# Mutating a minibinder against a DUF3293 protein

The target is the DUF3293 domain-containing protein from Photobacterium aquae.

Target sequence: MFKITQHPVYPCFAILTAFNPRSTVISNKENRLRHSQLTKELRRSGFSFESVVTCSPDGRWAEQGVMVAMDKSEACRVAARWEQNAIYWVENGELFLVPVLLAGFEQQSLGDWRGFLYT

Starting binder: MKKKLLNKYIKKYKKKVKKAKKKGVYSFDSDSDNDDPKYVFYLDKLGFTKALKEIQKIEKKKQ

Co-folded model of the target and the binder:
Amino acid sequence: MFKITQHPVYPCFAILTAFNPRSTVISNKENRLRHSQLTKELRRSGFSFESVVTCSPDGRWAEQGVMVAMDKSEACRVAARWEQNAIYWVENGELFLVPVLLAGFEQQSLGDWRGFLYT
Amino acid sequence: MKKKLLNKYIKKYKKKVKKAKKKGVYSFDSDSDNDDPKYVFYLDKLGFTKALKEIQKIEKKKQ
């Protein structure tokens, strides 16, 4: 038996950070202040989000961020305000790196988003 | 050509992630406030950005 249904549009979500603008490492104190302001902005705008961390596979580097359900274009606008070179976008289980301030690049699929999730 | 370089980088990166998941030992270890992430992702923004910029340099040299 086969059910014909509309594919769910969601979950689609962005992974955003305010850390290290333009991919320039700055102090932890400044980064945390930026993160606090980002979350305040999202709350003021009425977006639901979850707290996340993104990190290098060796665990030596990490950034605070958010997983937020918003349109990809809106996520890019937020990221541009926070001077981010790119964002992560998940759609239909596929994870993309989406250029924002990083000019001259197309978005790039990284594959299944769950492959990057720490469990 | 540029897609090949990027795909090669992504493939290598995914191998590193598989190793990290087997170890199960990557966390945001901070003595600061009670930052309690709901999710942790093996995503290295600085590394990806660096790789894209290197590929861009290679493209410019070919012009």

All structures and binding effects described here come from computation rather than measurement.

## Y26L

Upon Y26L, the complex is predicted to form about as readily. The binder's loop residue Tyr26 only grazes the target, while leucine packs against the target's Cys55 and Tyr118. That closer fit brings no clear benefit, so the starting design remains the current lead.

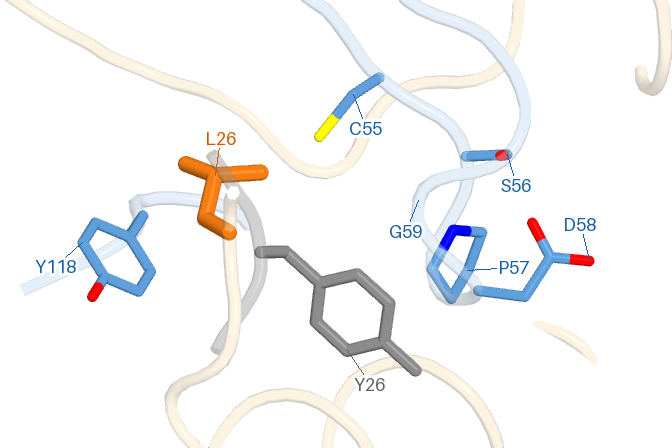
Y26L near the target's Cys55 and Tyr118, with the old side chain gray, the new one orange and the target's residues blue. Here and below, any dashes link polar atoms that lie close in one sampled model; the discussion ignores those that don't recur across predictions.

## Y26F/S32D/K45I/T49A

The Y26F/S32D/K45I/T49A mutant loses predicted affinity. In the binder's second helix, Lys45 forms a salt bridge with the target's Glu63 and hydrogen bonds with Gln84 and the Phe19 backbone. Isoleucine cannot make these side-chain bonds and only packs on the target's Tyr88. This is a plausible cause, though the other mutations may contribute.

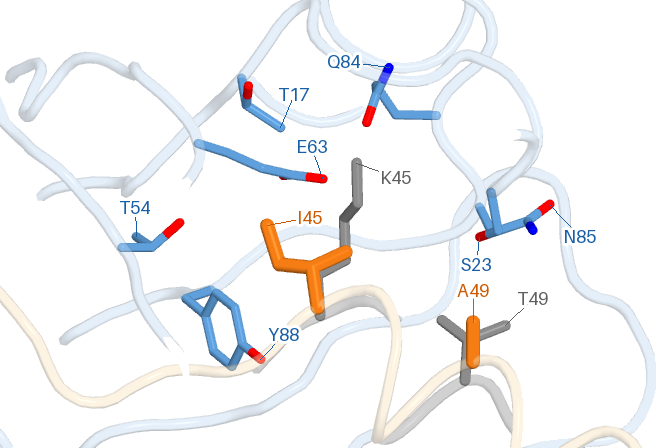
K45I and T49A beside the target's Ser23, Glu63, Gln84 and Tyr88.

## K21F/G24V/P37H/F41I

Our model estimates that K21F/G24V/P37H/F41I diminishes binding. Phe41, on the binder's strand, reaches the target's hydrophobic Ile15, Val52, Met67, Trp113 and Leu117. The shorter isoleucine keeps the backbone pairing but trades those contacts for the target's Phe116. The binder's Phe21 adds packing but gives up lysine's hydrogen bonds, so either change could be costly.

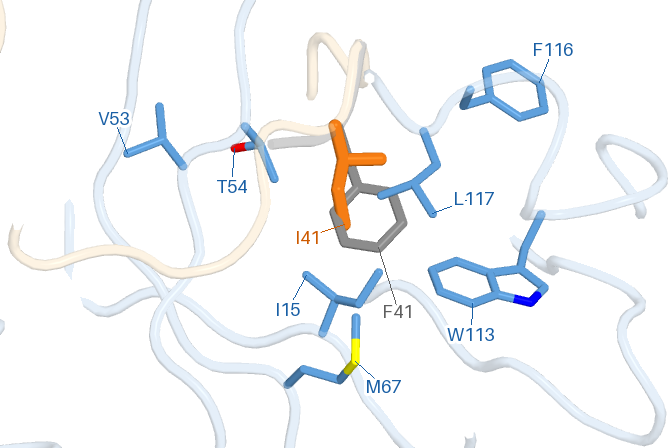
F41I among the target's Ile15, Met67, Trp113 and Phe116.

## F48K

Against the target, F48K is predicted to perform far worse than the current lead. Phe48, in the binder's second helix, rests on the target's Tyr88, Leu97 and Leu110. Lysine loses Leu110 and brings a charge to this greasy patch, where shedding its surrounding water is probably expensive.

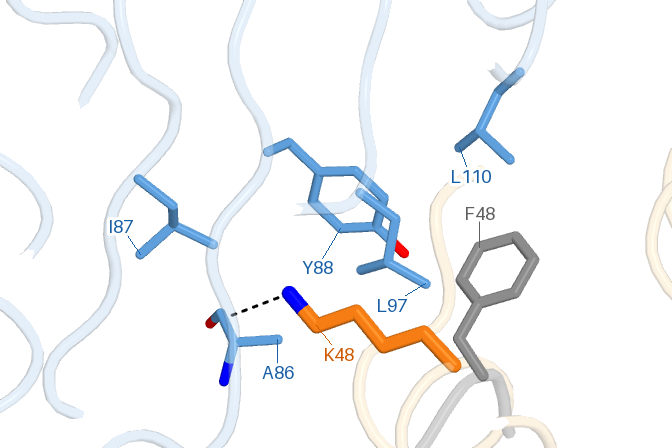
F48K beside the target's Tyr88, Leu97 and Leu110.

## L6I/S27P/L46Q/Q56K

Upon L6I/S27P/L46Q/Q56K, the modelled complex forms more readily, and this mutant becomes the current lead. In the second helix, Gln46 preserves leucine's packing on the target's Ser23 and Trp61 while adding hydrogen bonds to Ser23 and Glu63, a good match for this partly polar surface.

The binder's Ile6 reaches the target's Phe105, Pro27 meets its Cys55, and Lys56 bonds to its Ala103 backbone. No mutation can be credited alone, and the gain comes even though the binder's Lys45 loses its salt bridge.

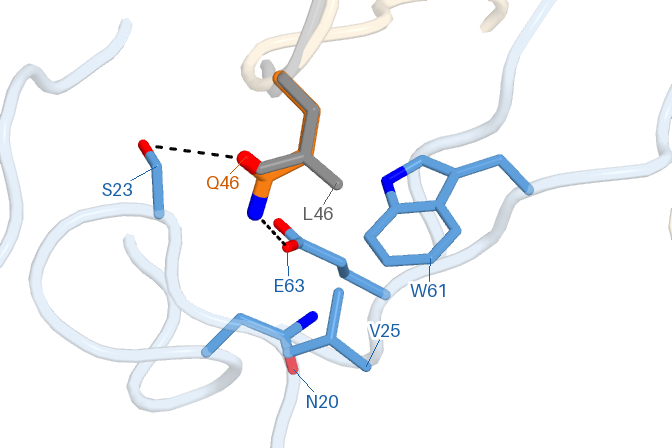
L46Q with the target's Ser23, Trp61 and Glu63.

## K16R/D31E/P37A/V40R

The K16R/D31E/P37A/V40R mutant suffers a large loss of predicted affinity. The model cannot place it reliably, so its contacts are unknown. In the current lead, the binder's Pro37 lies on the target's Val52 and Val53, and Val40 on its Tyr118. Trimming the proline and adding a long, charged arginine may unsettle this stretch.

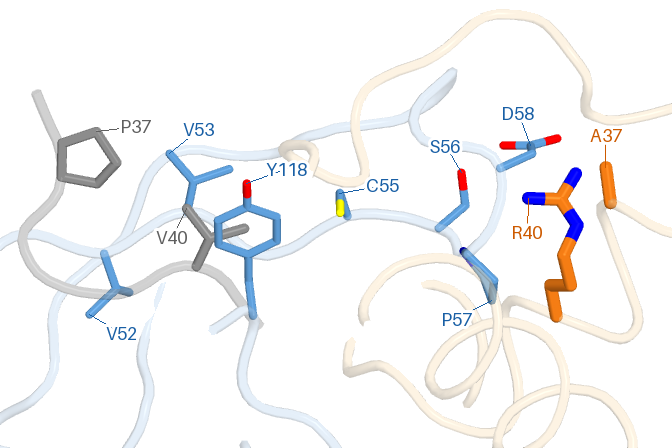
V40R and P37A, overlaid on the earlier design's pose, near the target's Val52, Val53 and Tyr118.

## I6A/A20V/D31E/K56R

Our model estimates that I6A/A20V/D31E/K56R weakens binding. Arg56 retains lysine's contacts with the target's Ala103 and Phe105, and Val20 still sits on the target's Pro57. The clearer loss is in the binder's first helix, where the small Ala6 misses the target's Phe105 and hardly reaches Gln108. That may explain the decline.

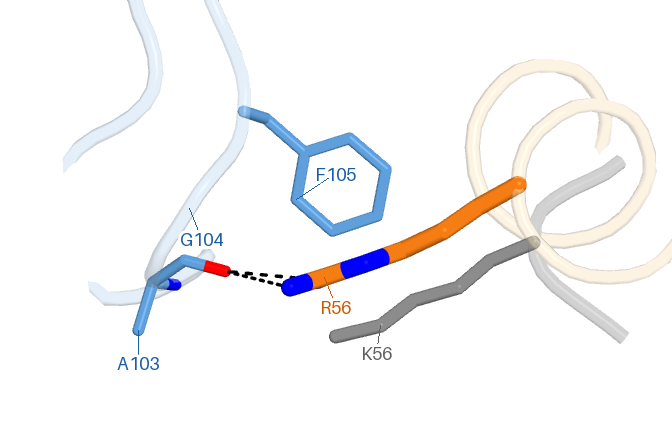
K56R alongside the target's Ala103, Gly104 and Phe105.

## F48M

Against the target, F48M is predicted to outperform the current lead, and it takes over that role. Methionine touches the same target residues as phenylalanine: Tyr88, Leu97 and Leu110. Being flexible and, unlike lysine, uncharged, it may let the second helix settle more comfortably. Consistent with this, the binder's Thr49 now meets the target's Leu102 and Leu52 meets its Gln108, although the first helix loses touch with the target's Phe105.

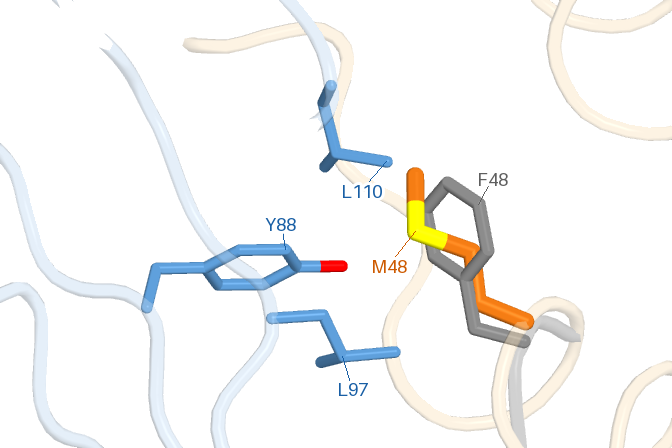
F48M against the target's Tyr88, Leu97 and Leu110.

## I10Q/Y39V/V40Y/K56W

Upon I10Q/Y39V/V40Y/K56W, the complex is expected to form far less readily. The binder's strand keeps its backbone pairing, but Val39 lacks tyrosine's reach to the target's Glu50, Val52 and Leu117, and the binder's Pro37 loses its packing. Trp56 also forfeits a hydrogen bond to the target's backbone. New contacts from the binder's Gln10 and Tyr40 evidently do not compensate.

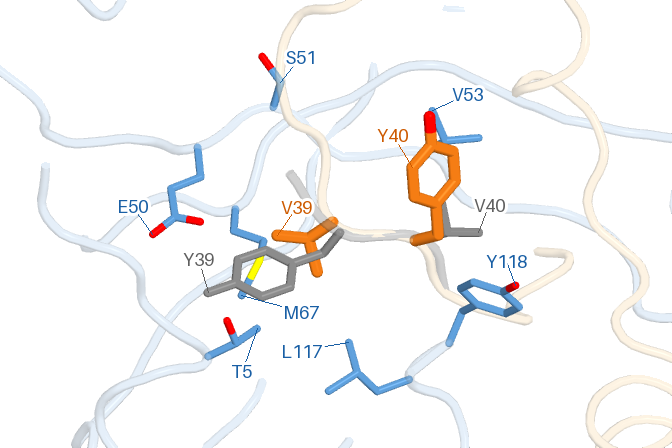
Y39V and V40Y near the target's Glu50, Val53, Met67, Leu117 and Tyr118.

## I6S/K21E/V25I/Y39H

The I6S/K21E/V25I/Y39H mutant loses much of its predicted affinity. The binder's Lys21 donates hydrogen bonds to the backbone of the target's Arg114 and Gly115, which glutamate cannot do. Ser6 lets go of the target's Gln108, while His39 loses packing on its Glu50 and backbone pairing with its Ser51. These scattered losses may add up.

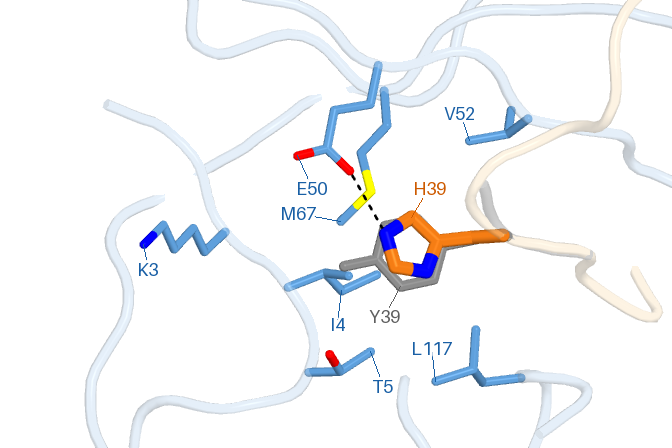
Y39H beside the target's Glu50, Val52, Met67 and Leu117.

## G24D/D31N/V40I/L43I

Our model estimates that G24D/D31N/V40I/L43I leaves binding about the same, so the current lead stays. The binder's Asp24 gains a hydrogen bond to the target's Tyr118, while Asn31 gives up a salt bridge with its Arg32. Just past the binder's strand, Ile43 exchanges the target's Leu95 for Ile15 but keeps Thr54, Tyr88 and Phe116. These trades may cancel, or each may matter little.

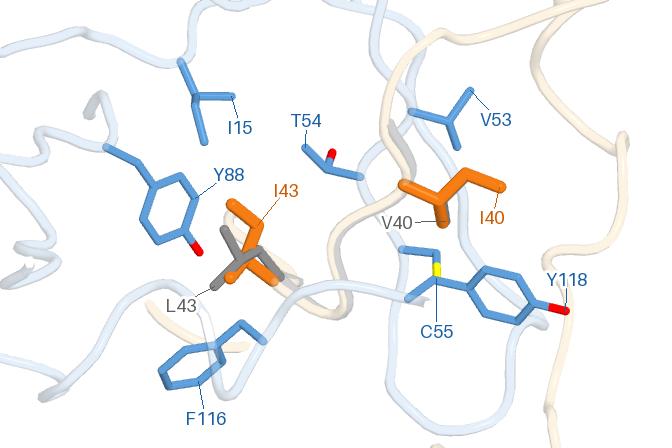
L43I and V40I with the target's Ile15, Thr54, Tyr88, Phe116 and Tyr118.

## V40I

Against the target, V40I alone is predicted to perform on par with the current lead and is not adopted. Both side chains are branched and suit a strand, and both residues pack and pair with the target's Tyr118. The extra carbon finds no new partner.

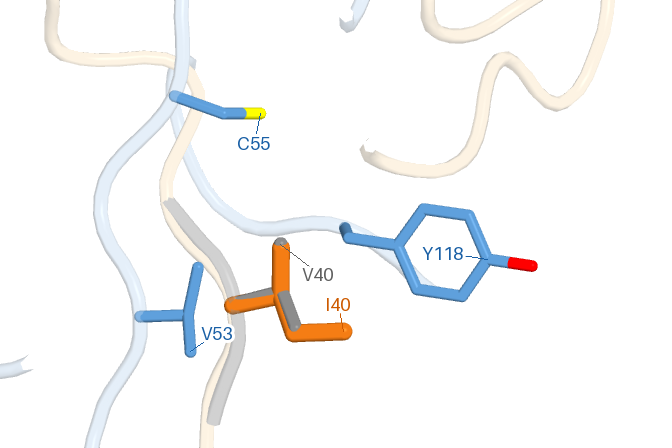
V40I near the target's Val53, Cys55 and Tyr118.

## G24K

Upon G24K, the modelled complex forms about as readily, and the current lead is unchanged. Glycine in this binder loop only brushes the target's Tyr118, and lysine merely skims Tyr118 and Thr119. The position seems peripheral enough to tolerate a charge.

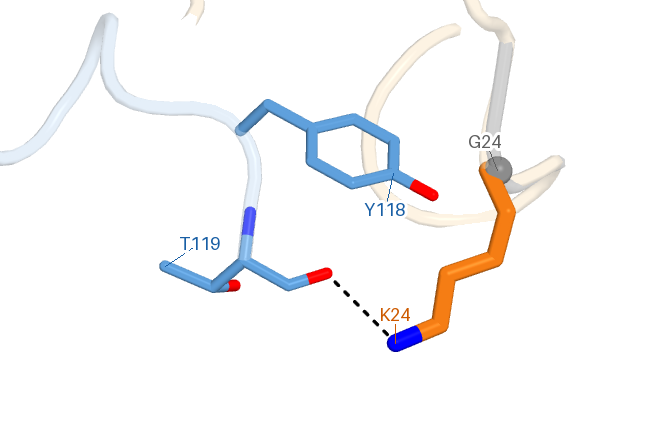
G24K next to the target's Tyr118 and Thr119.

## I10R/K14W/K38R/L52K

The I10R/K14W/K38R/L52K mutant drops sharply in predicted affinity, and no trustworthy complex emerges. In the current lead, the binder's Ile10 covers the target's Leu110 and Leu52 covers its Phe105, so charges probably suit both poorly. Trp14 replaces a lysine that bonds to the target's Leu110 backbone, while Arg38 retains a positive charge where the binder approaches the target's Lys3.

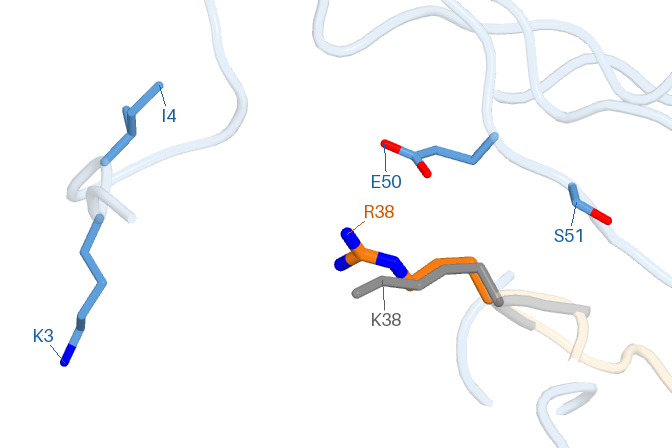
K38R near the target's Lys3, Glu50 and Ser51.

## T49I

Our model estimates that T49I makes little difference to binding, so it is not kept. On the binder's second helix, isoleucine maintains threonine's contact with the target's Leu102 and adds Ala86. The binder's Lys53 loses Leu102, however, which may offset the addition.

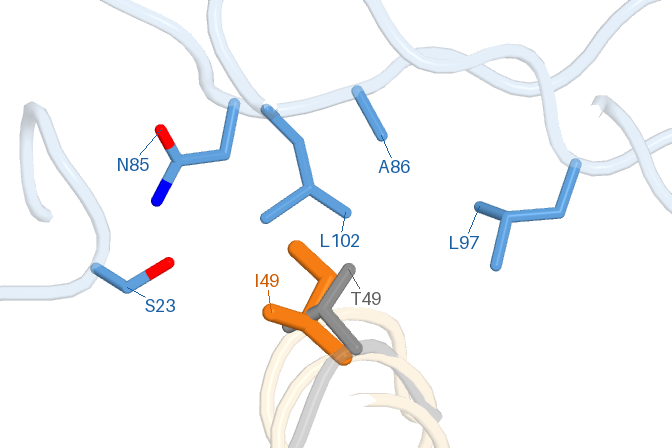
T49I by the target's Ala86, Leu97 and Leu102.

## I6P/Y39L/L43R/T49I

Against the target, I6P/Y39L/L43R/T49I is predicted to fare far worse than the current lead, with no dependable binding arrangement. T49I is neutral alone, so suspicion falls on the others. Arg43 puts a charge where leucine nestles among the target's Tyr88, Leu95 and Phe116. Pro6 may disrupt the binder's first helix, and Leu39 removes an aromatic ring from its strand.

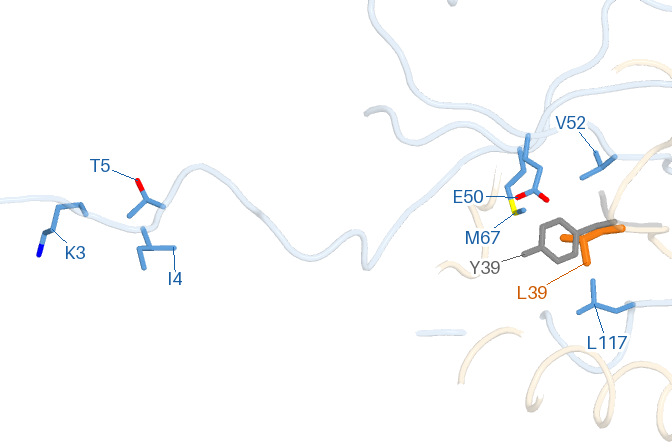
Y39L near the target's Glu50, Val52, Met67 and Leu117.

## N7Q/V25I/P27A/F41L

Upon N7Q/V25I/P27A/F41L, the complex is expected to form less readily. The binder's Gln7 makes no stable contact, Ile25 loosens from the target's Asp58, and Ala27 still touches its Cys55. Leu41 keeps the backbone pairing but, like isoleucine earlier, misses the target's Ile15, Val52 and Met67. This suggests that the pocket needs phenylalanine's reach, though neither substitution is tested alone.

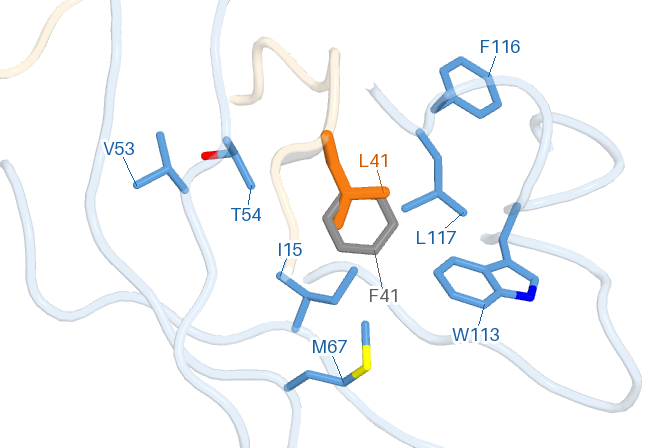
F41L among the target's Ile15, Met67, Trp113 and Leu117.

## S32V

The S32V mutant keeps about the same predicted affinity and is not adopted. Serine in this binder loop has no lasting partner, whereas valine packs on the target's Phe19, Val53, Ala62, Glu63 and Gln64. The contacts do not explain why this brings no gain.

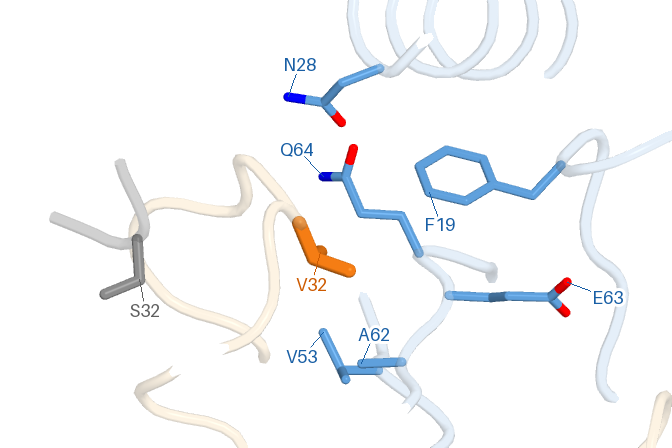
S32V, with the old binder overlaid on the new pose, near the target's Phe19, Val53, Ala62, Glu63 and Gln64.

## The final design

The best design carries L6I/S27P/L46Q/F48M/Q56K. It is predicted to bind far better than the starting binder, with a confidently modelled interface.

Final binder: MKKKLINKYIKKYKKKVKKAKKKGVYPFDSDSDNDDPKYVFYLDKQGMTKALKEIKKIEKKKQ

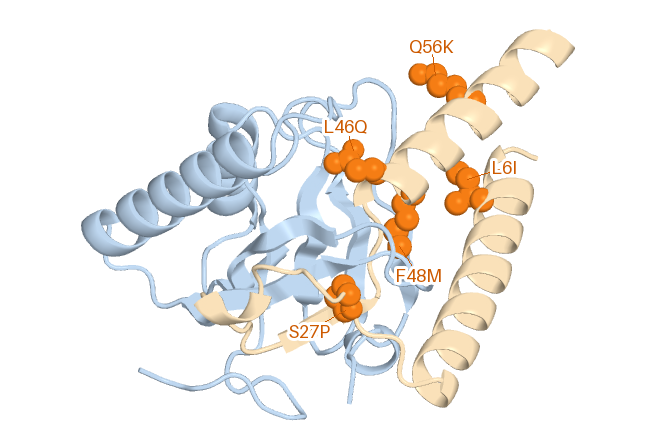
The whole final complex, with the target pale blue, the binder pale orange and the side chains that differ from the start as orange spheres.

## What this target wants

The predictions favor a binder whose residues 38 to 43 pair with the target's backbone at Ser51, Val53, Cys55, Phe116 and Tyr118. Pairing alone seems insufficient: the better designs also keep aromatic Tyr39 and Phe41 against the target's Val52 and Met67, with leucine or isoleucine at binder position 43.

The clearest side-chain preference is at binder position 48, where flexible, hydrophobic methionine is favored over phenylalanine, and lysine is strongly disfavored. Evidence from combined mutations also supports hydrophobic residues at binder positions 6, 10 and 52, and hydrogen-bonding side chains at Lys21, Lys45, Gln46 and Lys56.

The predictions argue against placing charges on the target's hydrophobic patches or shrinking the binder's aromatic anchors. Extra packing at binder positions 26, 32 and 49 is tolerated but offers no clear predicted gain.